Designing a minibinder against an InsH transposase domain protein

The target was the transposase InsH N-terminal domain-containing protein from Candidatus Kuenenbacteria.

Target sequence: MQHPTDKTSKMLLTTEAELFDKLIDKNDPFRKLEKIIDFDELSEPLRECYSDIGSDGIDVAKGFKALLVQFWEDYSDREMEKALRYNIAIRWFAGFSLTEDTPDHSYFGKLRRRIGPSKLADIFNRVNAILKQYGLFGID

Starting minibinder sequence: RRRRRRRRRRRQRRYMEYIERLLRLARESDDDDIQDLLLEAAARIASGIEDEDFKDRAESSIADLREEVEESRRR

Structure prediction before any mutation:
Amino acid sequence: MQHPTDKTSKMLLTTEAELFDKLIDKNDPFRKLEKIIDFDELSEPLRECYSDIGSDGIDVAKGFKALLVQFWEDYSDREMEKALRYNIAIRWFAGFSLTEDTPDHSYFGKLRRRIGPSKLADIFNRVNAILKQYGLFGID
Amino acid sequence: RRRRRRRRRRRQRRYMEYIERLLRLARESDDDDIQDLLLEAAARIASGIEDEDFKDRAESSIADLREEVEESRRR
Repeated sequence: MQHPTDKTSKMLLTTEAELFDKLIDKNDPFRKLEKIIDFDELSEPLRECYSDIGSDGIDVAKGFKALLVQFWEDYSDREMEKALRYNIAIRWFAGFSLTEDTPDHSYFGKLRRRIGPSKLADIFNRVNAILKQYGLFGID
Repeated sequence: RRRRRRRRRRRQRRYMEYIERLLRLARESDDDDIQDLLLEAAARIASGIEDEDFKDRAESSIADLREEVEESRRR
């Protein structure tokens, strides 16, 4: 659904945030990543340049976090599709609500092309540098 | 590289654990919309289970709770 305002989005996220808090282990690797990396700040340039992504209408920040998971887990596009659909921790990390439709496998190649290899590599390198600073290599 | 069989078993065990948690939260909730959301999420995960015995058990548990919730609402 559309995001009418930041207030409305925060109210909806707070309700589901409580549900996710009960569903995802507090020591889950993706929770640790959220505490260490400011993904809102990291995604801001993508939001400014790409307000939506193709016909799917998915926030580019959600897609970017999905690409990070795909890279870290070494998932194929089809494996990433299933992970977003069925794995609650990955769904939460990427910013999808519990029942929100998630993209099919063709989305990820389209997103990589829209962001471009140079910008994508820059952002991934920044994330990896942060993980190295905290002594975290890989999340699994 | 990873062993595909071990990853599949871990994934299916994780999915069963998520379904169990979702159904427990749905049973504990007194908000109809939250119950429906949790039941819908459980059904989605169940559809991704590859082992037919686990899938049948998950779908039966979801259906049983869904019927229980609907009966409660009719009173």

All structures here were computed, and every statement about binding is a prediction from the modelled interface, not a measurement.

Round 1 made the change R21K in the binder's first helix. The arginine lay against target L23, hydrogen-bonded to its backbone and formed a salt bridge with target D25. Predicted binding was about the same, so the starting sequence remained the working design. Lysine kept the L23 interactions but lost the salt bridge, which suggests that this charge pair contributed little.

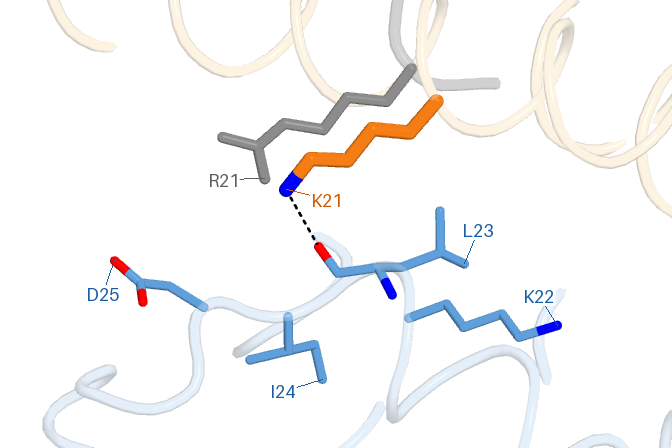
R21K near target K22, L23 and D25, with the old side chain gray, the new one orange and target residues blue. Only one of the repeated predictions is pictured each time, with dashes for its possible hydrogen bonds; only those that persist from model to model count as bonds in the text.

Round 2 tried E40N/R44F/S47Y in the second helix. E40 rested on target T99, R44 reached target R85, Y86, T99 and D101, and S47 grazed Y86. The variant was predicted to bind far worse and was dropped. It had no reliable placement on the target. Adding aromatic rings may have crowded the surface near Y86, but no single change could be blamed.

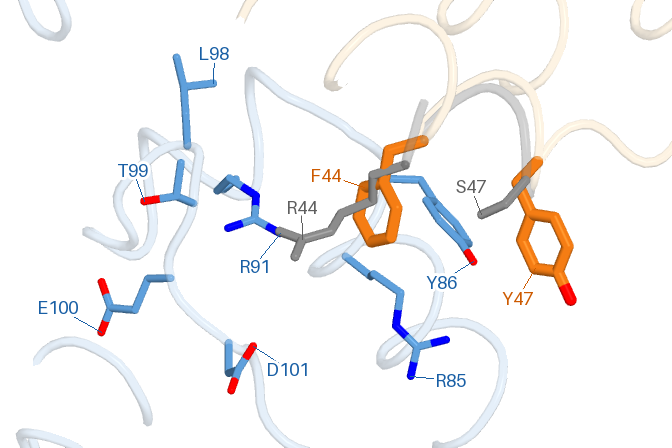
R44F and S47Y near target R85, Y86, R91 and T99.

Round 3 combined R14T/A41F/I45F. R14 brushed target N87, A41 lay just within reach of target L98 and T99, and I45 sat against target I88. The predicted effect was strongly negative, and the working design stood. Again the model found no convincing complex. Phenylalanines a helical turn apart may have been too bulky for this face.

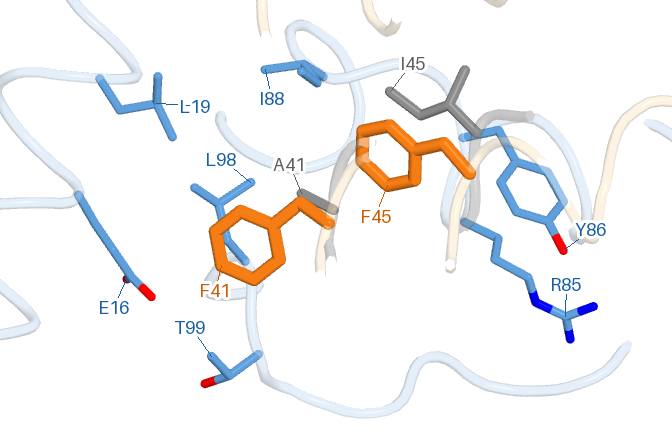
I45F and A41F near target Y86, I88, L98 and T99.

Round 4 tested R44I alone. The arginine leaned on target R85 and Y86, hydrogen-bonded to the T99 backbone and paired with D101, but it also sat near the positive charge of target R91. Predicted binding was stronger, and R44I entered the working design. Isoleucine nestled against Y86 and T99. Elsewhere, binder I34 gained contact with target L19, while binder L37 lost target L98. Removing charge repulsion and supplying a compact nonpolar side chain probably outweighed the lost polar bonds.

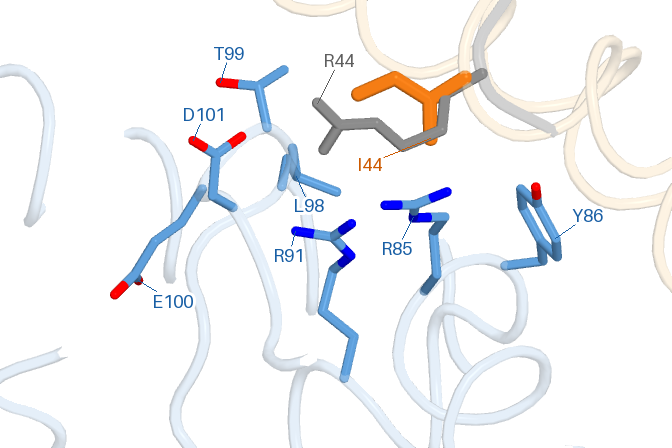
R44I near target R85, Y86, R91, T99 and D101.

Round 5 introduced Y18Q/L37K/I49V. Y18, in the first helix, lay over target N87 and I88 and hydrogen-bonded to N87 and the A89 backbone. L37, in the second, touched target E16 and T99, while loop residue I49 had no lasting contact. The variant was predicted to bind better, and all three changes were carried forward. Q18 stayed against I88 and hydrogen-bonded to the backbone of Y86 and I88. K37 formed a salt bridge with E16, and V49 remained off the target. Either new polar pairing could explain the gain, but this round did not separate them.

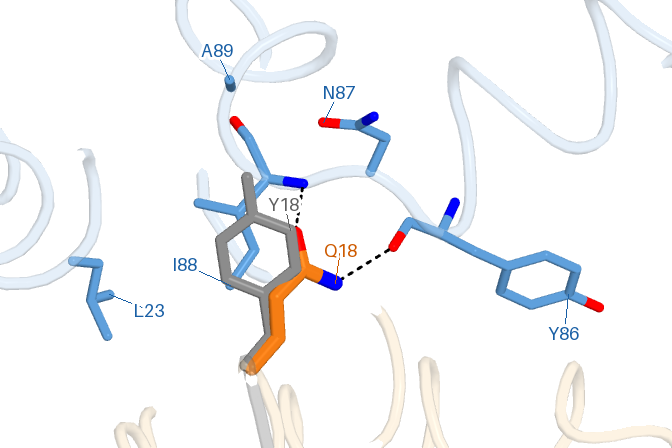
Y18Q near target Y86, N87, I88 and A89.

Round 6 tried E17S/Q18D/I44M. E17 had no regular partner, Q18 bonded to the target backbone at Y86 and I88, and I44 met target Y86 and T99. The design was far inferior by the score and was set aside. D18 still touched I88 but lost the hydrogen bonds, and M44 only skimmed its neighbors. Aspartate is shorter than glutamine and cannot normally donate a hydrogen bond, while methionine is more flexible than isoleucine, so both sites may have suffered.

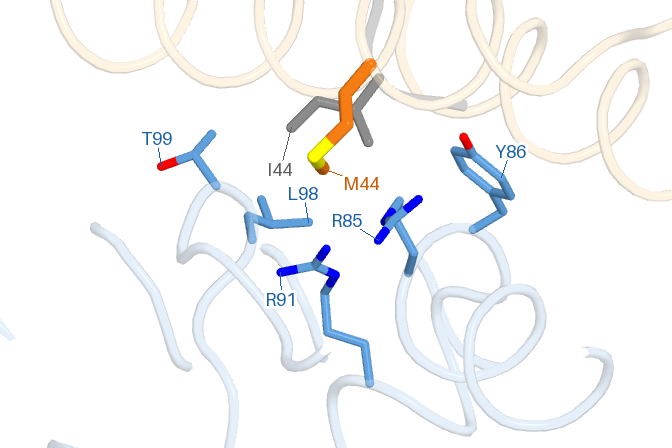
I44M near target R85, Y86, R91 and T99.

Round 7 made the change R7A, early in the first helix, where the arginine only brushed target E73 and Y75. The predicted effect was neutral, and the change was not kept. Alanine made no persistent contact, so those glancing touches were probably dispensable.

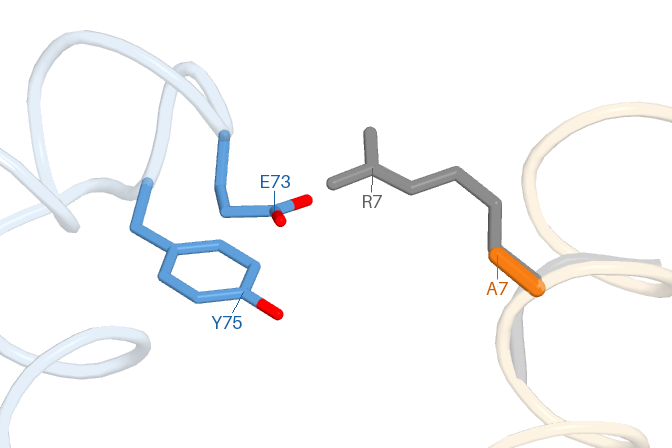
R7A near target E73 and Y75.

Round 8 combined E28S/A41Q/S47I. E28 had no stable target contact, A41 grazed target L98 and T99, and S47 grazed target Y86. Predicted binding was essentially unchanged, as was the working design. S28 stayed off the target, Q41 met L98 and hydrogen-bonded to the T99 backbone, and I47 settled on Y86. Binder K37 also reached L98. The contacts did not explain why these additions brought no gain.

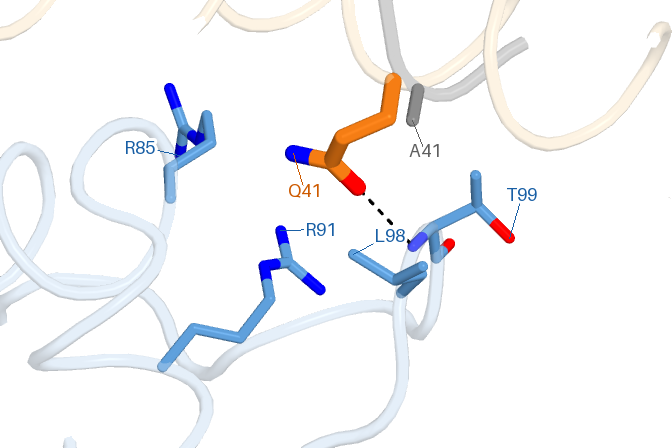
A41Q near target R85, R91, L98 and T99.

Round 9 tested L22A in the first helix, where the leucine fitted against target L23 and I88. The variant was predicted to bind worse, and leucine stayed. Alanine scarcely reached L23 and lost I88. The neighbors rearranged too: binder Y15 and Q18 gained contact with target N87, and binder R21 rested on L23, but the backbone hydrogen bonds from Q18 to Y86 and from R21 to L23 disappeared. Leucine probably both covered a hydrophobic patch and held the helix in position.

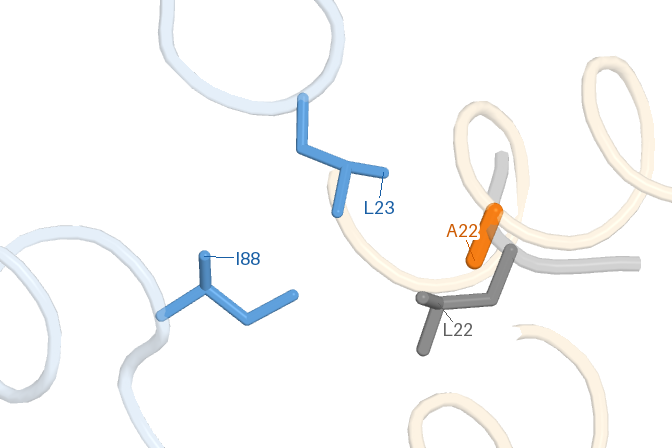
L22A near target L23 and I88.

Round 10 made the change Q18N, at the glutamine that touched target I88 and bonded to the backbone there and at Y86. Predicted binding was weaker, so glutamine was retained. Asparagine kept the I88 contact but lost the hydrogen bonds. It carries the same amide on a chain one carbon shorter, so reach appeared to matter, consistent with the bonds also lost by aspartate.

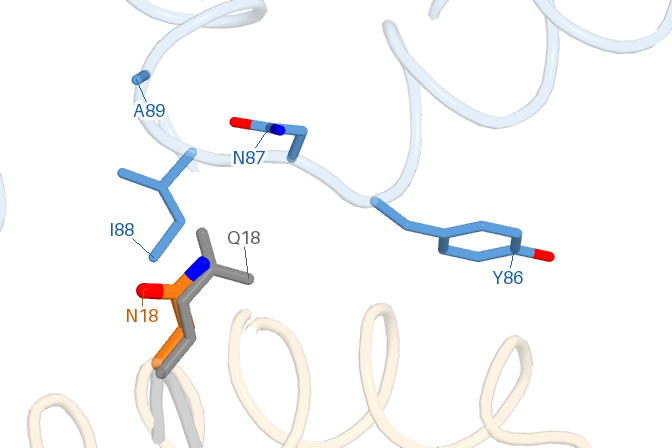
Q18N near target Y86, N87, I88 and A89.

Round 11 tried L22R/K37R/A41G. L22 contacted target L23 and I88, K37 paired with target E16, and A41 sat at the edge of target L98 and T99. The predicted effect was sharply negative, and none of the changes was kept. No trustworthy binding arrangement emerged. A charge on the hydrophobic patch was a plausible cause, although glycine could also have loosened the second helix.

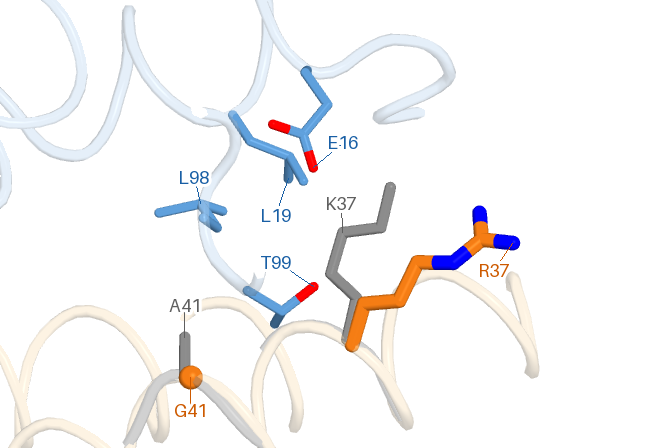
K37R and A41G near target E16, L19, L98 and T99, with the variant laid onto the earlier design's pose.

Round 12 tested S47H, at the second-helix serine that lightly touched target Y86. The variant was about level by the score and was not adopted. Histidine made fuller contact with Y86, as isoleucine had in round 8. Extra contact at this spot seemed to be worth little.

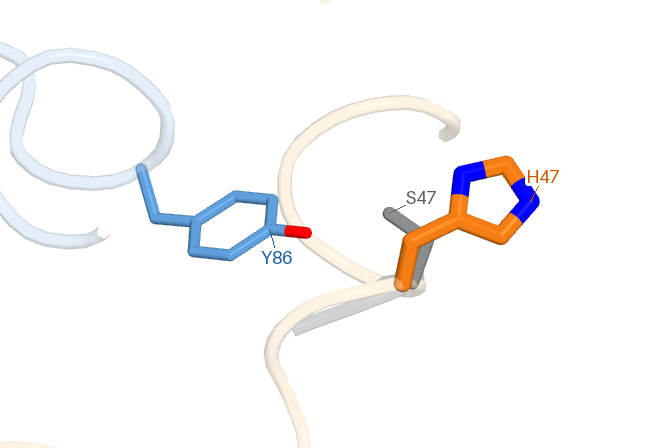
S47H near target Y86.

Round 13 made the change L25I in the first helix, where the leucine lay against target K22 and L23. Predicted binding hardly moved, and leucine remained. Isoleucine kept the same partners, and binder R21 gained contact with L23. The site apparently accepted either shape of nonpolar side chain.

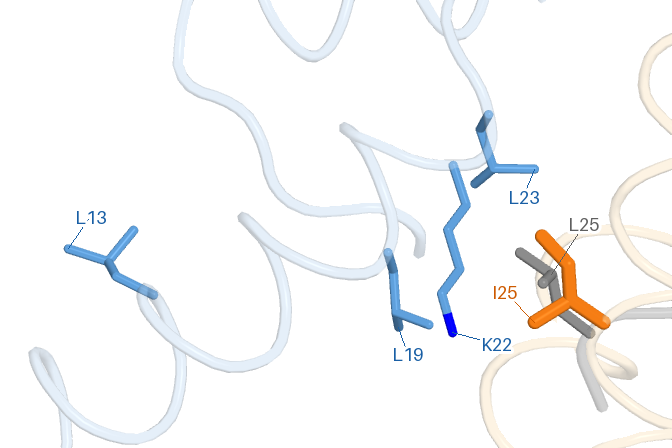
L25I near target L19, K22 and L23.

Round 14 combined D30N/L38E/S47H. Loop residue D30 had no consistent partner, L38 in the second helix rested on target L19, and S47 brushed target Y86. The variant was predicted to bind much worse and was discarded. N30 stayed off the target, E38 still met L19, and H47 leaned on Y86. Since S47H alone had been neutral, the likeliest cause was the cost of placing a carboxylate against a leucine, though an effect of D30N on the loop was not excluded.

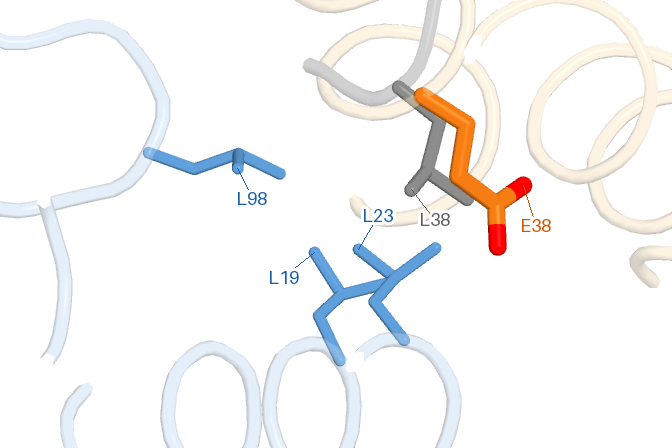
L38E near target L19, L23 and L98.

Round 15 tried L22V/K37E/I44Y. L22 touched target L23 and I88, K37 formed the salt bridge to target E16, and I44 lay against target Y86 and T99. Predicted binding was far weaker, leaving the working design in place. The model could not position this variant with confidence. Each change was suspect: valine shortened a hydrophobic contact, glutamate put a like charge beside E16, and tyrosine added bulk.

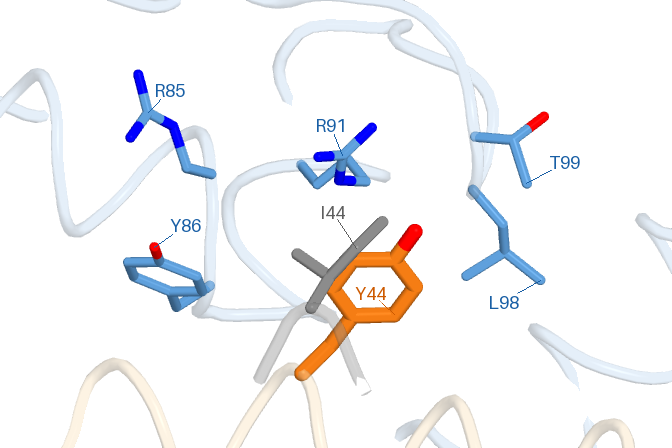
I44Y near target R85, Y86, R91 and T99.

Round 16 introduced R14K/E40Y/A41W. R14 grazed target N87, E40 rested on target T99, and A41 was in slight contact with target L98 and T99. The result was greatly inferior by the score and was not carried forward. There was no dependable complex to inspect. As in round 3, a large ring at 41 may not have fitted where glutamine had, though it was never tested alone.

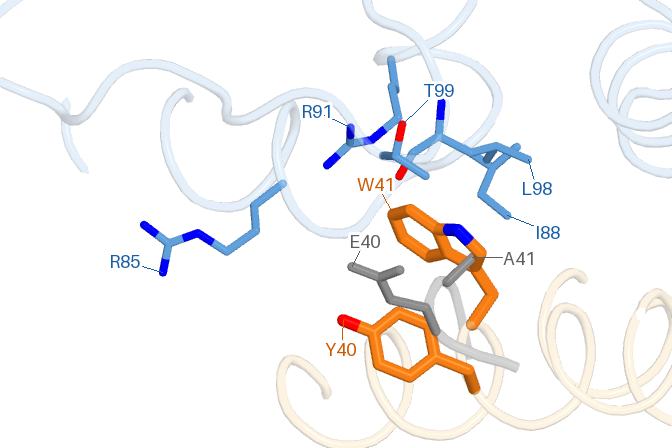
A41W and E40Y near target R85, I88, L98 and T99.

Round 17 combined Y15F/I45M/E50K. Y15 lay against target Y86, I45 against target I88, and loop residue E50 just reached target K82. The predicted effect was heavily negative, and the changes were dropped. F15 kept its Y86 contact and M45 touched both Y86 and I88, but binder I44 lost Y86, and K50 brought a positive charge close to K82. That repulsion, the disturbed packing or both could have been responsible.

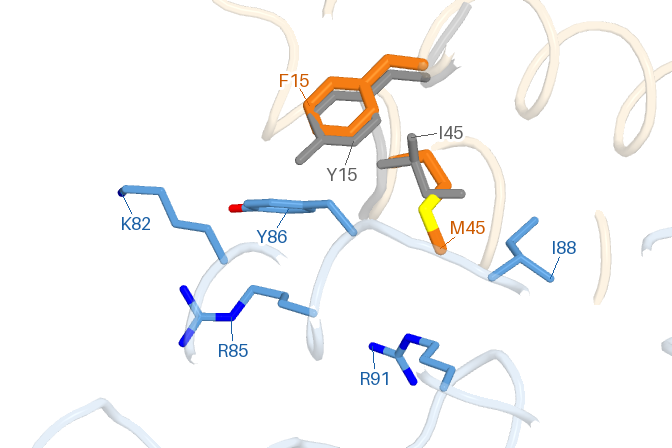
I45M and Y15F near target K82, Y86 and I88.

The best design overall was the one from round 5, carrying Y18Q/L37K/R44I/I49V. It was predicted to bind far better than the start, and its interface was modelled with confidence.

Final sequence: RRRRRRRRRRRQRRYMEQIERLLRLARESDDDDIQDKLLEAAAIIASGVEDEDFKDRAESSIADLREEVEESRRR

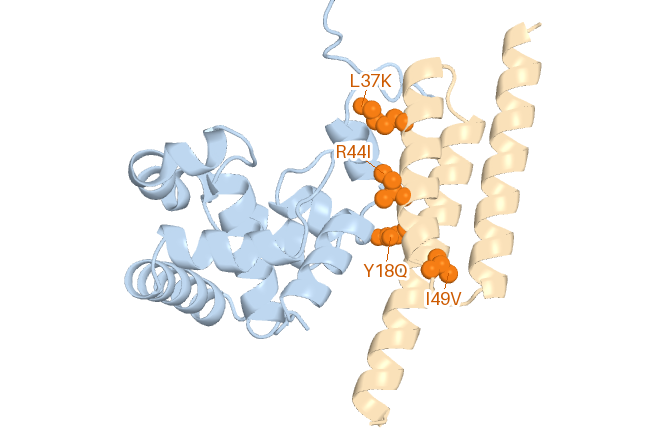
The whole final complex, with the target pale blue, the binder pale orange and side chains that differ from the start as orange spheres.

For this target, the predictions favor two helices presenting mostly nonpolar side chains of moderate size. Binder L22 against target L23 and I88, and binder I44 against target Y86 and T99, have direct support from single changes. So does glutamine over asparagine at binder position 18, where the longer amide reaches the target backbone at Y86 and I88.

With less direct evidence, the predictions favor binder K37 opposite target E16, binder I34 and L38 on target L19, and binder I45 on target I88. Binder Y15 on target Y86, E40 on target T99, and R21 and L25 on target L23 complete the modelled interface. Lysine at 21 and isoleucine at 25 serve about as well, and positions 7 and 47 tolerated the single changes tried.

The predictions disfavor shortening binder residues 18 or 22, and arginine at 44 beside target R91. Combined changes also counsel against charges at 22 or 38, like charges facing target E16 or K82, and large aromatic rings at 40, 41, 44 or 45. Added contacts alone did not ensure stronger predicted binding, and the fit of each side chain's size and charge to its neighbors appeared to matter more.